Nanobody design against a very short patch repair endonuclease

The surface this nanobody covers combines strands, neighbouring helices and a loop near the C terminus of its target, the very short patch repair endonuclease from Oxalobacteraceae. All structures and binding effects described here are computed, not measured.

Target sequence: MIDIVDKLVRSRMMAANKAKNTKPELLLRRFLHGKGFRYRIHVRSLPGSPDLVLAKYNLVIFVHGCFWHQHVGCRFATTPDERREQWQAKFAGTLARDAQHITALRQGGWRVFLIWECGLTKGQAGQSLEWLPEAVRDASLDFISWPEPAVGLSKRST

Starting nanobody: QVQLQESGGGLVQAGDSLRLSCTTSGSISLIQTMGWFRQAPGEEREFGASIRRFGSTEYADSVKGRFTISRDNAKNTVYLQMNSLKAEDTAVYYCAAAVYNILTLIATFDYWGQGTQVTVSS

Numbering runs sequentially along each chain, without an antibody scheme. Residues belong to the binder unless labelled as the target's. Each mutant is built on and compared with the reference, the best design so far.

1. Problem: S56 in CDR2 makes no steady target contact. Is the S56G mutant predicted to hold on as well as the starting design? Solution: Yes, and even better, so it becomes the reference. G56 makes no steady contact either, but the F54 backbone gains a hydrogen bond to target E148. Glycine's flexibility may let the loop settle against the target.

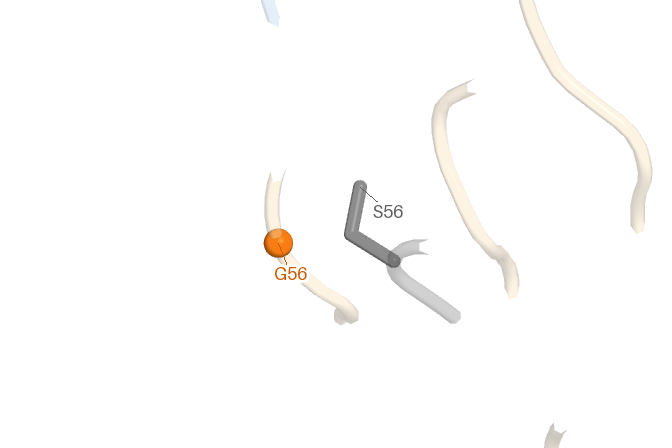
S56G, with no target residue near enough to draw; close-ups show old side chains in gray, new ones in orange and target residues in blue. Here and below, any dashes link polar atoms that lie close in one sampled model; a bond that most other predictions lack is treated as absent in the text.

2. Problem: Y100 in CDR3 rests on target F143 and S145 and hydrogen-bonds to the latter's backbone. State how Y100H alters the predicted interaction. Solution: It is diminished. H100 keeps both neighbours but loses the hydrogen bond. Its smaller, more polar ring probably suits target F143 less well.

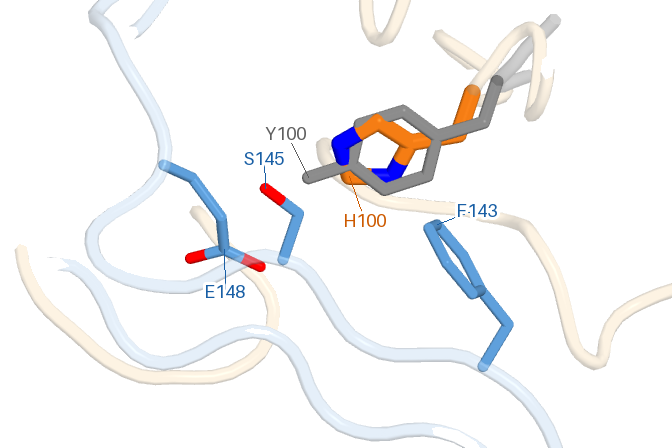
Y100H with target F143, S145 and E148.

3. Problem: In CDR3, Y100 lies against target F143 and S145, L105 against target L114 and F143, and I106 against target V72. Should we worry about combining Y100F, L105M and I106T? Solution: No, predicted binding stays about the same, and the reference stands. F100 lacks the hydrogen bond but adds target P149, M105 meets target L95, L114 and W116, and T106 keeps target V72. A large aromatic ring may matter more than its hydroxyl at position 100, though the other replacements could mask a loss.

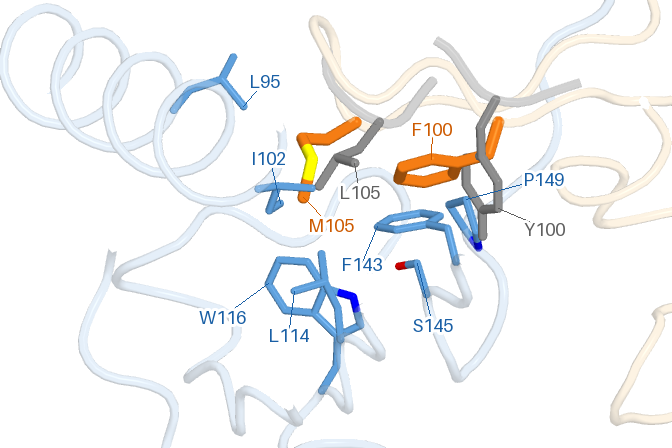
L105M and Y100F with target L95, L114, W116, F143, S145 and P149.

4. Problem: E58 in CDR2 leans on target L153. Is E58D a stronger or weaker predicted binder than the reference? Solution: Neither; it is about on par and is not kept. The shorter D58 only grazes target A150, suggesting that the original contact contributes little.

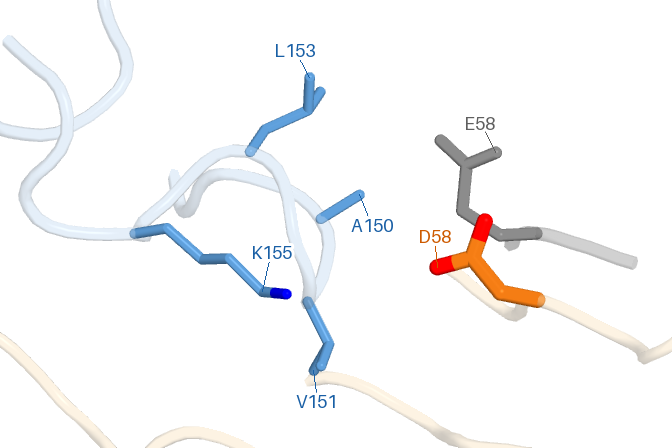
E58D with target A150, V151, L153 and K155.

5. Problem: I28 in CDR1 has no steady partner, while in CDR3 A98 sits against target V151 and A107 brushes it. With I28L, A98E and A107G, does the modelled hold remain as good? Solution: No, it is far weaker. None of the new residues makes steady contact, the binder shifts, and T33 also leaves target V151. A charged glutamate plausibly fits poorly beside that valine, but its effect is not isolated.

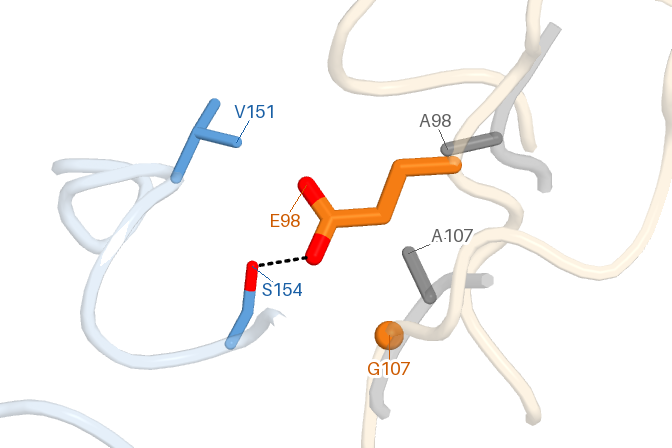
A98E and A107G with target V151 and S154.

6. Problem: Q32 in CDR1 touches target E148 and hydrogen-bonds to the backbone of target P149. L105 covers target L114 and F143, and F109 in CDR3 covers target V151. State the predicted effect of Q32H, L105A and F109L. Solution: The interaction is diminished. The binder moves, H32 bonds to target E148 instead, A105 hardly reaches its neighbours, and L109 switches to target L153. Reduced hydrophobic coverage may contribute, as may the loss of R52 and F54 hydrogen bonds to target E148.

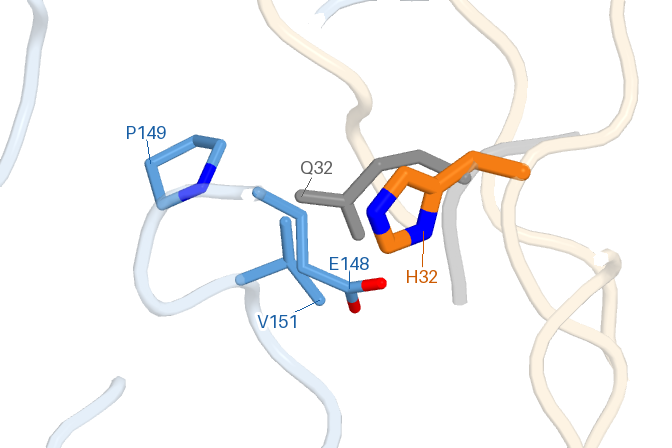
Q32H with target E148, P149 and V151.

7. Problem: L103 in CDR3 skims target A99 and T103. Is L103K a threat to binding? Solution: No, the prediction is essentially unchanged, and the reference stays. K103 only brushes target L95 and A99, so its charge can probably remain in water at the interface's edge.

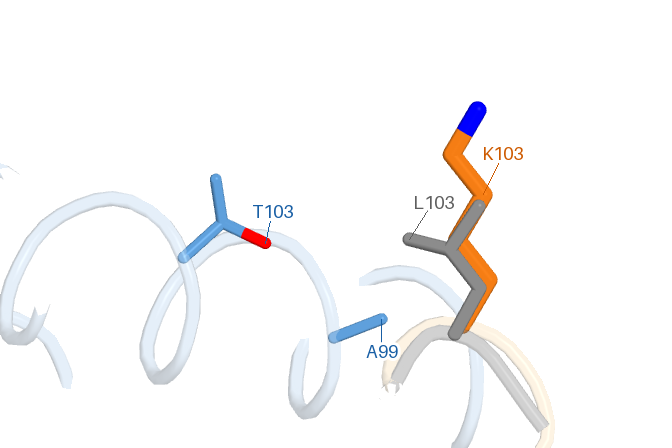
L103K with target A99 and T103.

8. Problem: L30 in CDR1 contacts target F143. In CDR2, F54 nestles against target W131, I144 and E148, with backbone hydrogen bonds to target W146 and E148, and G55 grazes target E148. Do L30V, F54L and G55L make a stronger or weaker predicted binder? Solution: Weaker. V30 leaves target F143, L54 stays in its hydrophobic patch without those hydrogen bonds, and L55 finds no steady partner. Lost packing and a less accommodating loop could both be responsible.

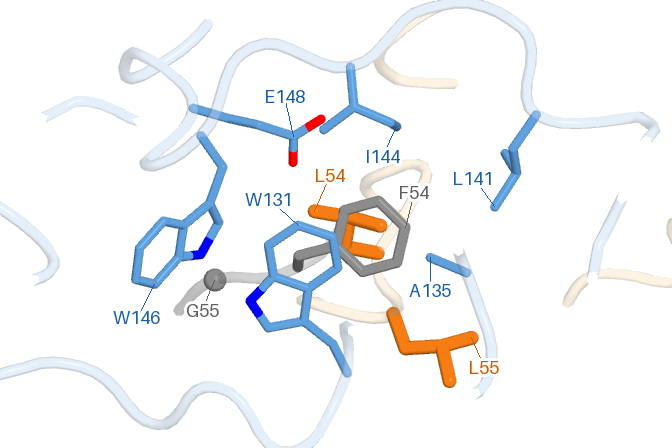
F54L and G55L with target W131, L141, I144, W146 and E148.

9. Problem: In CDR3, I102 touches target F143, I106 touches target V72, and A107 skims target V151. Is the I102Q, I106L, A107Q mutant expected to hold on as well as the reference? Solution: No, far less well. L106 keeps its partner, and Q102 and Q107 hydrogen-bond to target R106 and S145 respectively. However, the binder shifts, and both position 102 and L30 leave target F143. The new polar contacts apparently cannot repay that lost packing.

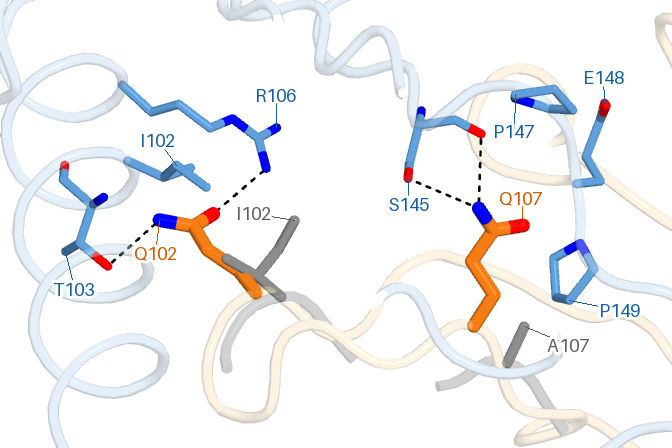
I102Q and A107Q with target T103, R106, S145, E148 and P149.

10. Problem: In CDR1, L30 meets target F143 and T33 meets target V151, while F54 lies against target W131, I144 and E148. State how L30I, T33V and F54W alter the modelled interaction. Solution: It is greatly diminished. I30 and V33 make no steady contact. W54 packs against target W131, L141 and I144 without the former backbone hydrogen bonds, and Q32 loses target E148 and P149. Shape seems to matter beyond hydrophobicity, though no single replacement can be blamed.

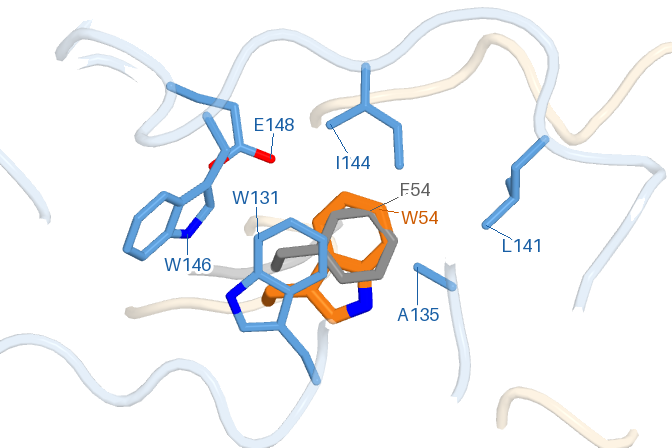
F54W with target W131, L141, I144, W146 and E148.

11. Problem: S29 in CDR1 hydrogen-bonds to target D142, T33 contacts target V151, and Y100 covers target F143 and S145. Are S29N, T33R and Y100Q cause for concern? Solution: Yes, binding is predicted to worsen. N29 and R33 bond to the backbones of target S140 and P149 respectively, but Q100 scarcely reaches tyrosine's partners, and positions 33 and 109 leave target V151. Losing the aromatic ring is a plausible contributor.

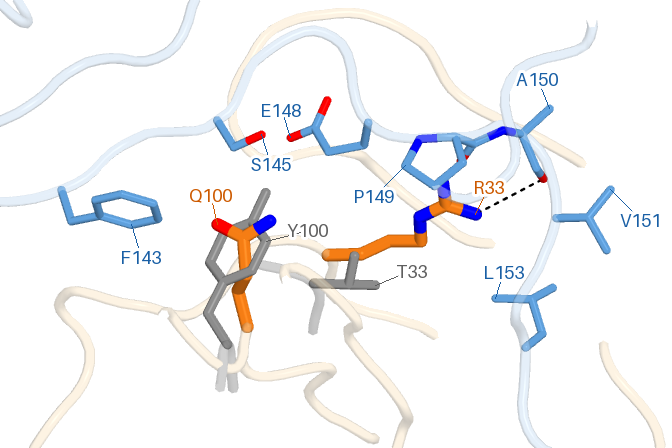
T33R and Y100Q with target F143, S145, P149, V151 and L153.

12. Problem: T108 in CDR3 lightly touches target V151. Is T108H predicted to bind more strongly or more weakly? Solution: Neither, so the reference is unchanged. H108 merely brushes target S154, suggesting that neither side chain adds much in this arrangement.

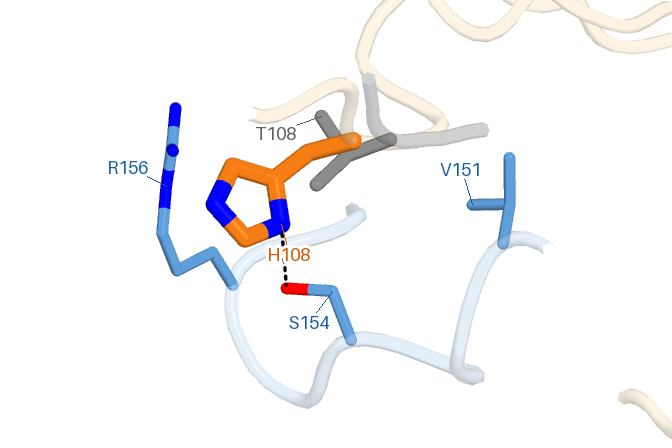
T108H with target V151, S154 and R156.

13. Problem: S29 bonds to target D142, S50 in CDR2 has no steady partner, and I102 rests on target F143. With S29R, S50I and I102L, is the predicted hold as good as before? Solution: No, it is weaker. R29 forms a salt bridge with target D142, I50 reaches target V151, and L102 touches target R106 and F143. These gains may be outweighed as T33 leaves target V151 and Q32 and R52 lose hydrogen bonds to the target backbone.

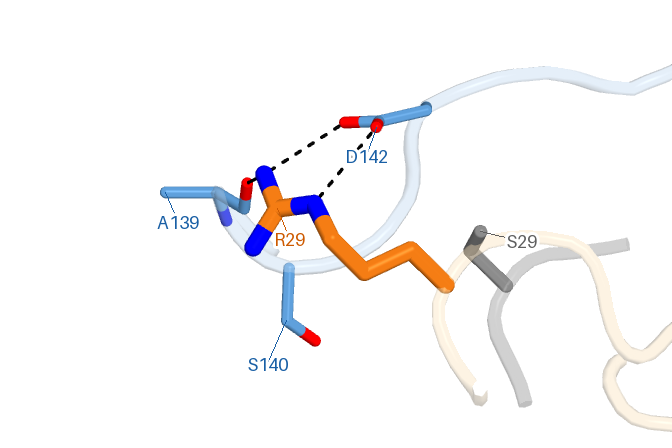
S29R with target A139, S140 and D142.

14. Problem: L105 contacts target L114 and F143, I106 contacts target V72, and A107 grazes target V151. State how L105M, I106T and A107S alter the predicted interaction. Solution: It is enhanced, and this mutant becomes the reference. M105 lies against target L95, D98 and L114, T106 retains target V72, and S107 forms a backbone-to-backbone hydrogen bond with target G152. The binder shifts, trading some earlier hydrogen bonds for new ones from S29, Q32 and T33 to target R106, S145 and E148 respectively. Mutant 3 shares L105M and I106T without a gain, which hints at a role for A107S, but it also carries Y100F, so the credit remains shared.

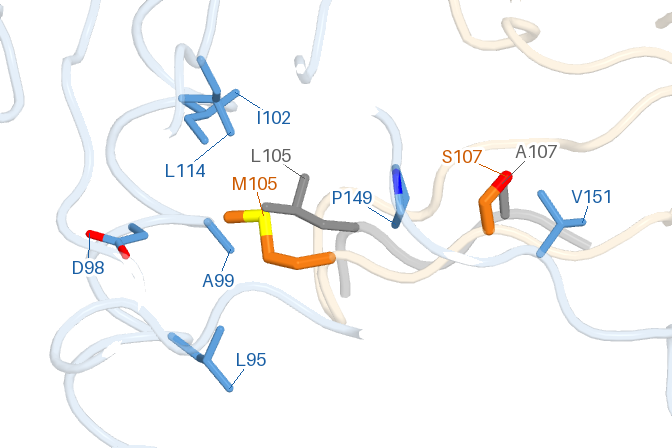
L105M and A107S with target L95, D98, L114, P149 and V151.

15. Problem: S29 now bonds to target R106, Y100 covers target F143, S145 and P149, and Y111 in CDR3 has no steady partner. Should we worry about S29N, Y100G and Y111G? Solution: Yes, predicted binding falls sharply. N29 only grazes target L141, neither glycine makes steady contact, and the binder shifts, with L30 leaving target F143. Removing the ring at position 100 probably leaves a gap, and the glycines may loosen CDR3.

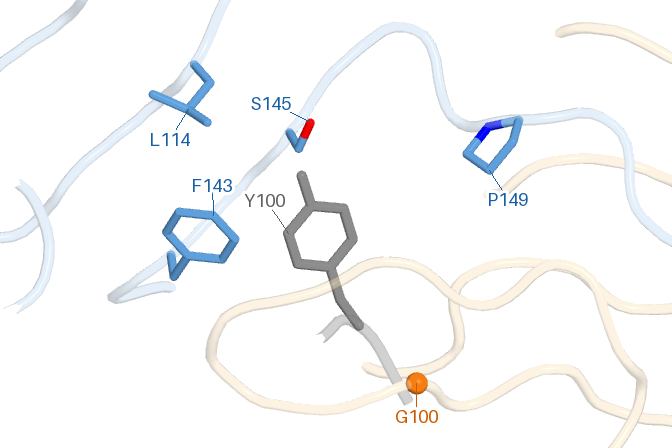
Y100G with target L114, F143, S145 and P149.

16. Problem: S29 bonds to target R106, and Q32 to the backbone of target S145. R53 in CDR2 touches target L141 and bonds through its own backbone to target E148. Do S29V, Q32L and R53P give a stronger or weaker predicted binder? Solution: Much weaker. V29 has no steady partner, L32 and P53 only skim target E148, and the binder shifts. The lost hydrogen bonds are a likely cause: valine and leucine side chains cannot make them, and proline lacks a backbone NH.

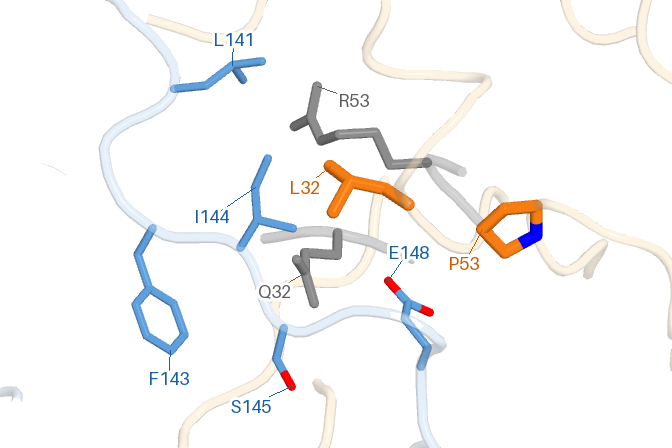
Q32L and R53P with target L141, F143, I144, S145 and E148.

The best design overall is mutant 14, carrying S56G, L105M, I106T and A107S. It is predicted to bind far better than the starting nanobody, with a confidently modelled interface.

Final nanobody: QVQLQESGGGLVQAGDSLRLSCTTSGSISLIQTMGWFRQAPGEEREFGASIRRFGGTEYADSVKGRFTISRDNAKNTVYLQMNSLKAEDTAVYYCAAAVYNILTMTSTFDYWGQGTQVTVSS

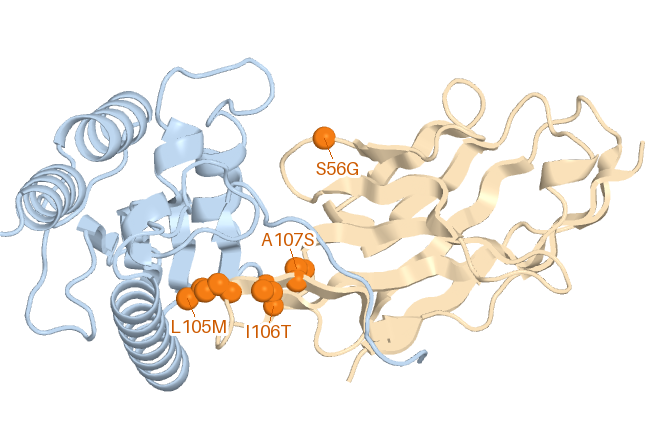
The final complex, with the target in pale blue, the binder in pale orange and side chains that differ from the start as orange spheres.

For this target, the predictions favor hydrophobic coverage framed by hydrogen bonds, although most positions are tested only in combination. Target F143 is best covered by L30, I102 and a large aromatic ring at position 100. F54 suits target W131 and I144, M105 suits target L95 and L114, and T33, a small A98 and F109 surround target V151.

The favored polar contacts run from S29 and Q32 to target R106 and S145, from T33 and CDR2 to target E148, and from the CDR3 backbone at S107 and F109 to target G152. Glycine is preferred at position 56, while positions 58, 103 and 108 tolerate the replacements tried. The predictions argue against shrinking the ring at 100, putting a charge at 98 or proline at 53, and giving up established packing or backbone hydrogen bonds for new polar contacts.